Tuning a nanobody against a winged helix-turn-helix domain

The starting design is a nanobody of 114 residues, and modelling finds no convincing way for it to sit on its target, a winged helix-turn-helix domain-containing protein from Bacilli. Every structure and outcome here is a prediction of the interface, with no experiment behind it.

The target sequence: MTNSLIARVKSHLARYERLTASHQPTETIEIDGINVDKRARKVFVLEEEQFFTTKEFDLLVYLMEHPNQVLSKEQLFQQVWGMEIYGGDVATVVVHIKKIREKMKQTGSSPLYIETIWGSGYRFNQQK

The starting nanobody: DVQLQESGGGLVQAGGSLRLSCAASGSISDMFLSGWWRQAPGKEREFVARIFKDGGTYLADSVKGRFTISIDSAENTLALQMNRLKPEDTAVYYCFAEDDHEYWGQGTQVTVSS

Numbering runs sequentially along each chain and follows no antibody scheme. CDR1, CDR2 and CDR3 are the nanobody's variable loops, and the framework is the scaffold that carries them. At each step, a script makes one or more substitutions in the current lead, the best design so far, and the result is compared with that lead.

Q: What does D100Q do in the nanobody's CDR3?

A: It is predicted to be deleterious. Glutamine removes a negative charge and lengthens the side chain while keeping it polar. Neither version settles into a reliable position on the target, so there are no contacts to explain the decline, and D100 stays.

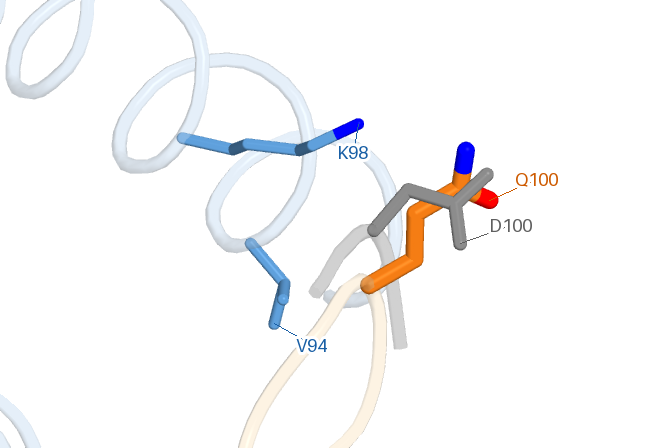
D100Q is shown with target residues V94 and K98, with the old side chain gray, the new one orange and the target's residues blue, as in all the close-ups. Throughout, dashed lines are the polar contacts of just the one model drawn; the discussion ignores those that don't recur across predictions.

Q: How does the design respond to D54G in CDR2 together with E98H in CDR3?

A: The modelled interface deteriorates. Two acidic side chains go, one replaced by flexible glycine and the other by a histidine ring. The placement remains uncertain, and neither substitution can be blamed individually. Both are dropped.

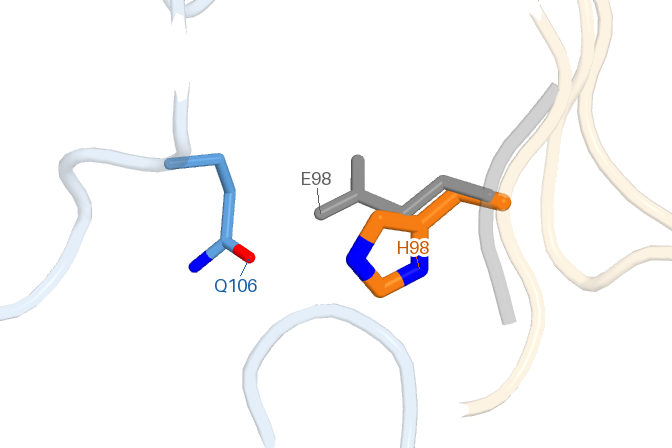
E98H is shown with target Q106, with the old binder laid onto the new pose.

Q: What comes of R50Y in CDR2?

A: The substitution is predicted to be neutral. Trading a long, positively charged arginine for an aromatic tyrosine is a considerable chemical change, but it gives the nanobody no definite seat. The starting design remains the current lead.

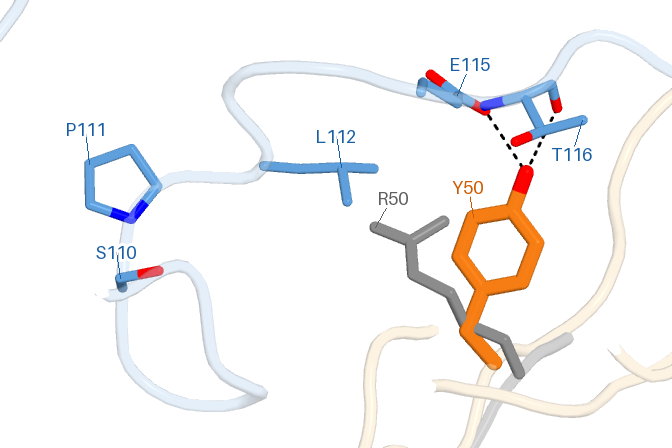
R50Y is shown with target residues S110, P111, L112, E115 and T116.

Q: And T57N, further along CDR2?

A: Predicted affinity is about the same. Threonine and asparagine are both small and polar, although asparagine lacks the branch next to the backbone. The docking is still unresolved, and the substitution is not kept.

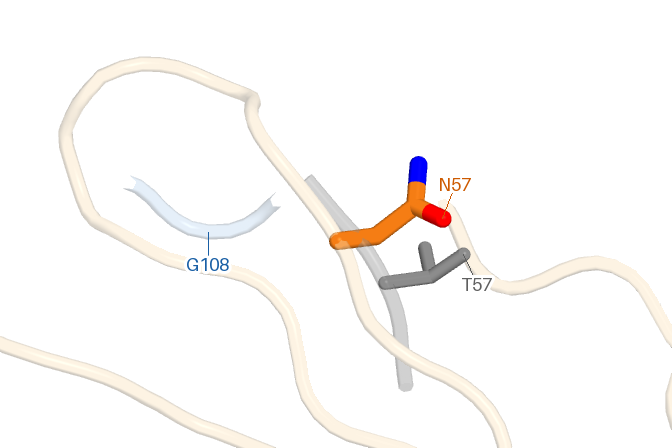
T57N is shown with target G108.

Q: What happens when CDR2 takes both R50F and F52L?

A: The modelled interaction gets weaker. The loop loses a charge and gains an aromatic ring at position 50, while leucine replaces the ring at 52. This more hydrophobic combination yields no trustworthy pose, so the cause is unclear and the lead is unchanged.

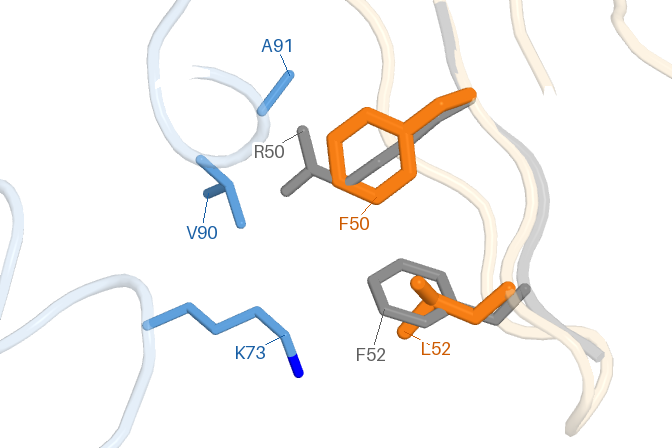
R50F and F52L are shown with target residues K73, V90 and A91, with the old binder laid onto the new pose.

Q: How does F32L in CDR1 fare alongside T57I and Y58K in CDR2?

A: Predicted affinity is lower. Two aromatic rings give way to leucine and a charged lysine, and a threonine becomes hydrophobic. With no dependable contacts before or after, the effects cannot be separated. All three substitutions are discarded.

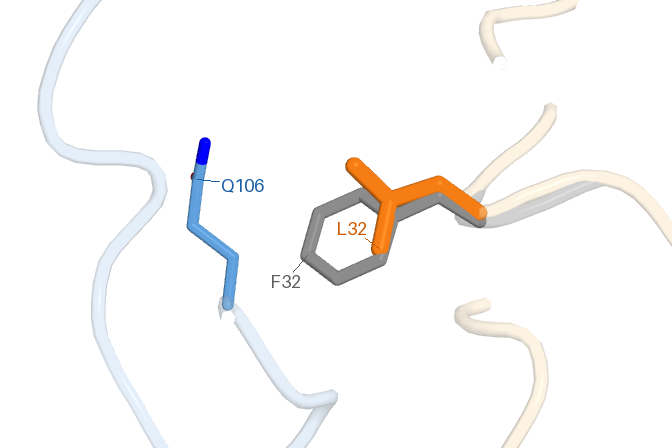
F32L is shown with target Q106, with the old binder laid onto the new pose.

Q: What about D54S on its own, in CDR2?

A: This is predicted to be deleterious. Serine keeps the position small and polar but removes its charge. Both variants that replace D54 have now lost ground, which may mean that aspartate is useful here, though the uncertain poses cannot show why. D54 is retained.

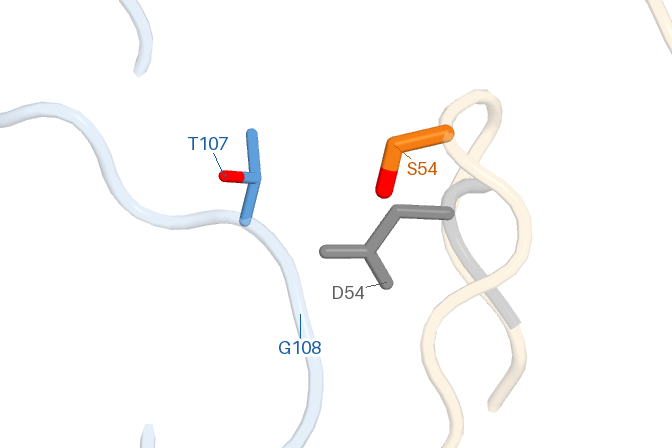
D54S is shown with target residues T107 and G108.

Q: What is the effect of F32Y in CDR1 with Y58S in CDR2?

A: The modelled interface is essentially unchanged. One position gains a hydroxyl on its ring, and the other shrinks to a small polar side chain. The nanobody still lacks a clear orientation, and the substitutions could be individually neutral or could cancel out. Neither is carried forward.

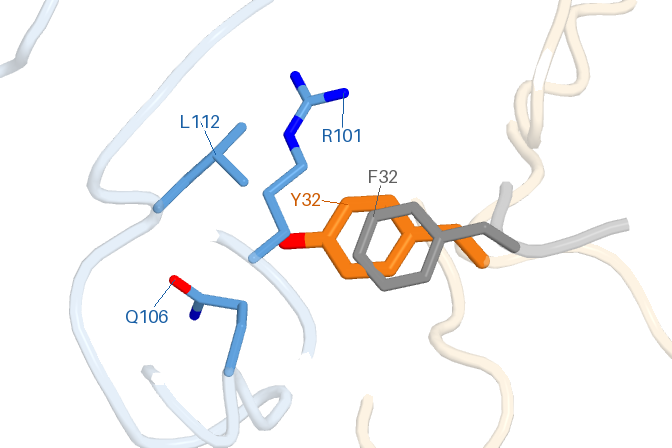
F32Y is shown with target residues R101, Q106 and L112.

Q: Where do E98V and D99G, neighbours in CDR3, take the design?

A: The modelled interaction gets weaker. Adjacent negative charges are replaced by a branched hydrophobic residue and a glycine. Every variant that has removed acid from this loop so far has fallen behind, but none offers a credible interface to account for it. E98 and D99 stay.

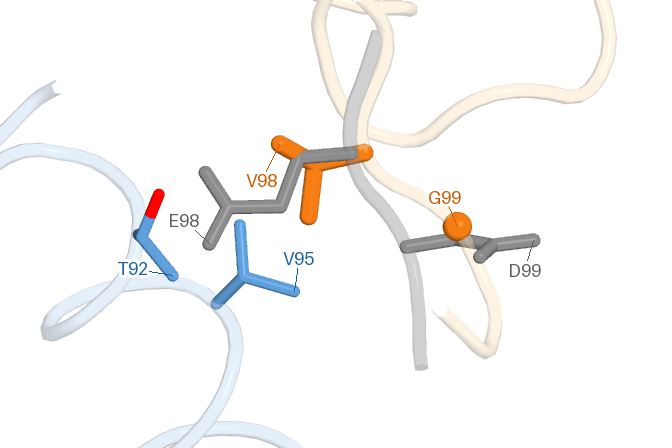
E98V and D99G are shown with target residues T92 and V95, with the old binder laid onto the new pose.

Q: What follows from L33G in CDR1 and R50S in CDR2?

A: Predicted affinity is lower. Both substitutions remove bulk, and the second also removes a positive charge. The model again cannot place the nanobody with confidence, leaving the decline unexplained. The starting design keeps the lead.

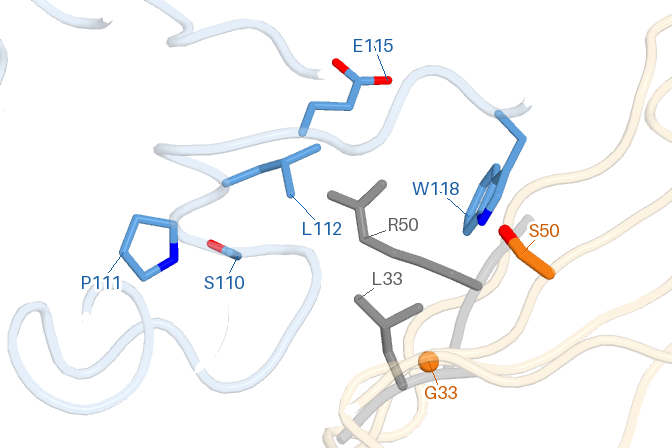
R50S and L33G are shown with target residues S110, P111, L112, E115 and W118.

Q: How do F32Q in CDR1 and F52E and T57Q in CDR2 work out together?

A: The modelled interface deteriorates. Two phenylalanines become polar, one of them charged, and a threonine becomes a longer amide. Losing aromatic surface could make docking harder, but without a settled pose that is only a guess. The set is dropped.

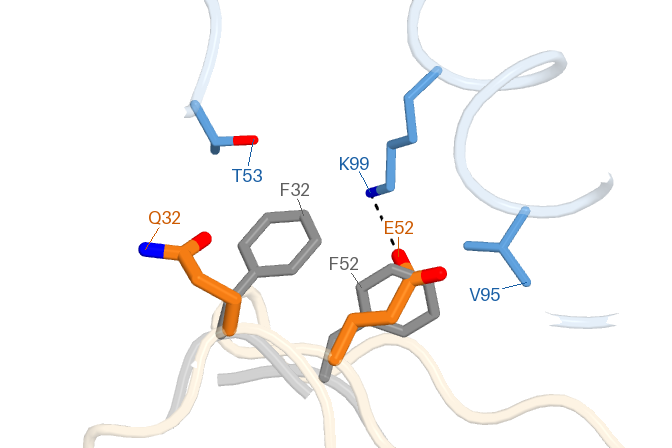
F52E and F32Q are shown with target residues T53, V95 and K99, with the old binder laid onto the new pose.

Q: What happens with L33G in CDR1, Y58M in CDR2 and E102W in CDR3?

A: The modelled interface improves greatly, and this design becomes the current lead. Where there was no reliable pose, there is now a defined one. The nanobody's W102 lies against the target's helical residues K73 and V94, strand residues T116, G121 and Y122, and loop residues W118 and G119. It also forms a hydrogen bond with Y122. Elsewhere, the nanobody's M58 rests on target L112, and its G33 only grazes target W118.

Tryptophan plausibly suits this patch. Glycines leave room for a broad, flat ring to approach the backbone, and valine and the aromatic residues offer nonpolar surface that a charged glutamate would cover poorly. That makes W102 the likeliest anchor, but three substitutions arrive together and this step isolates none of them.

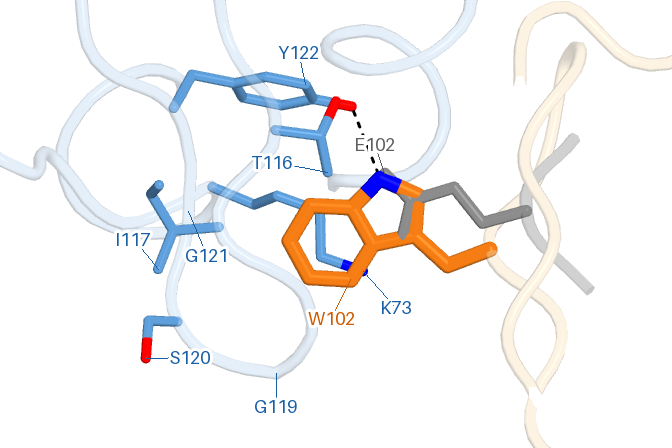
E102W is shown with target residues K73, T116, I117, G119, S120, G121 and Y122.

Q: What does E98S do in the CDR3 of this lead?

A: The modelled interaction gets much weaker. In the lead, the nanobody's E98 forms a salt bridge with R101 on a target helix, hydrogen bonds to the strand residues T116 and Y122, and sits against T116. With serine in its place, the model no longer finds a reliable pose at all.

This single substitution shows how much the predicted complex depends on E98. Glutamate probably has both the reach and the charge to tie the helix and strands together, whereas serine is short and neutral. The earlier declines with histidine and valine here are compatible with that reading, although both came with a second substitution and without a defined pose. E98 stays.

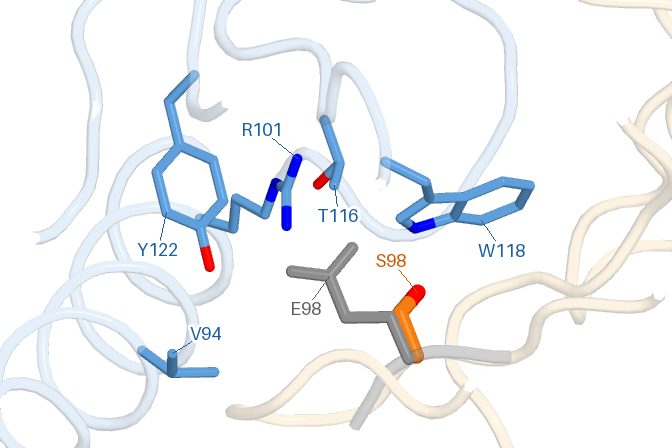
E98S is shown with target residues V94, R101, T116, W118 and Y122, with the variant laid onto the earlier design's pose.

Q: What is the result of G33L, which returns this CDR1 position to its starting residue?

A: It is predicted to be beneficial, and the variant takes over as the current lead. The local contacts explain little, since glycine brushed target W118 and leucine just brushes target R101.

More happens elsewhere. The nanobody's framework residues R45 and Y94 come to rest against target W118, and its R50 meets target L112. Meanwhile, R50 loses a hydrogen bond to the backbone of target T116, and the nanobody's F52 and M58 lose touch with target S109 and L112, respectively. Leucine may steady CDR1 or shift how the nanobody sits. Either way, the earlier large gain does not need L33G, which leaves Y58M and E102W as the substitutions that sustain it.

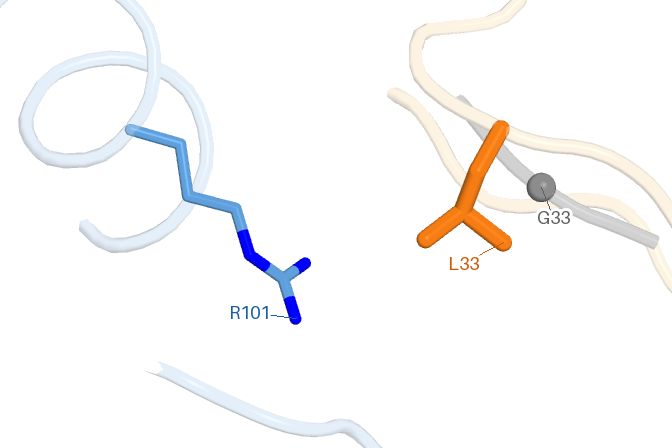
G33L is shown with target R101.

Q: What do F32Y in CDR1 and R50Q in CDR2 do together?

A: Predicted affinity is higher, and both are kept. The nanobody's F32 lay against target R101. Y32 preserves that contact, extends to T107 and hydrogen bonds to Q106, both in a target loop. Tyrosine seems well matched to this spot, with a ring to lie along the arginine and a hydroxyl for the polar loop.

At position 50, glutamine gives up the arginine's salt bridge with target E115 and its contact with target L112, and makes only a glancing contact with target W118. The nanobody's M58 returns to L112, perhaps because the shorter Q50 leaves room. The design improves despite losing a salt bridge, but neither substitution can take sole credit. F32Y was also part of a neutral pair earlier, so its value may depend on its partner or on having a pose to build on.

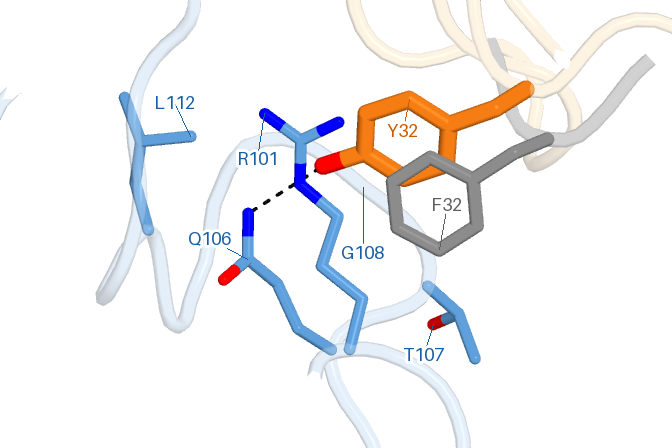
F32Y is shown with target residues R101, Q106, T107, G108 and L112.

This design is the best overall. It differs from the start by F32Y, R50Q, Y58M and E102W, and its modelled interface is confident and greatly improved.

The final sequence: DVQLQESGGGLVQAGGSLRLSCAASGSISDMYLSGWWRQAPGKEREFVAQIFKDGGTMLADSVKGRFTISIDSAENTLALQMNRLKPEDTAVYYCFAEDDHWYWGQGTQVTVSS

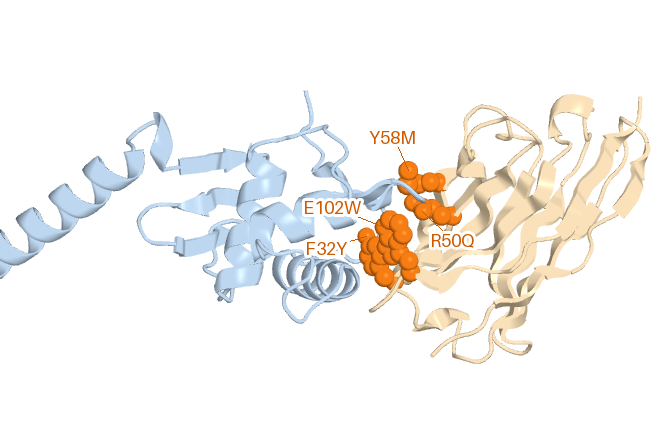
The whole final complex is shown with the target in pale blue, the binder in pale orange and the side chains that differ from the start as orange spheres.

For this target, the predictions favor an interface built around CDR3. Glutamate at nanobody position 98 has the most direct support, pairing with target R101 and hydrogen bonding to T116 and Y122. Beside it, the acidic D99 forms a salt bridge with target K98. Position 102 appears to want a large aromatic ring that can also hydrogen bond, as tryptophan does on the surface around target V94, G119, G121 and Y122.

Around that core, the models favor hydrophobic cover for target W118, supplied in the final design by the nanobody's L33, F96 and framework W104. The target's loop residues from Q106 to L112 take a mix of side chains. Nanobody Y32 reaches Q106 and T107, D54 rests against T107, F52 covers G108, S109 and L112, and M58 adds to the contact with L112. Position 50 can be a neutral glutamine, at least alongside Y32, so a salt bridge to target E115 looks optional.

The predictions argue most strongly against a short, uncharged residue such as serine at position 98, and they also disfavor glycine at 33. More tentatively, since the evidence comes from designs without a reliable pose and often from combined substitutions, they advise against removing the acids at 54, 99 and 100 or the aromatic rings at 32 and 52.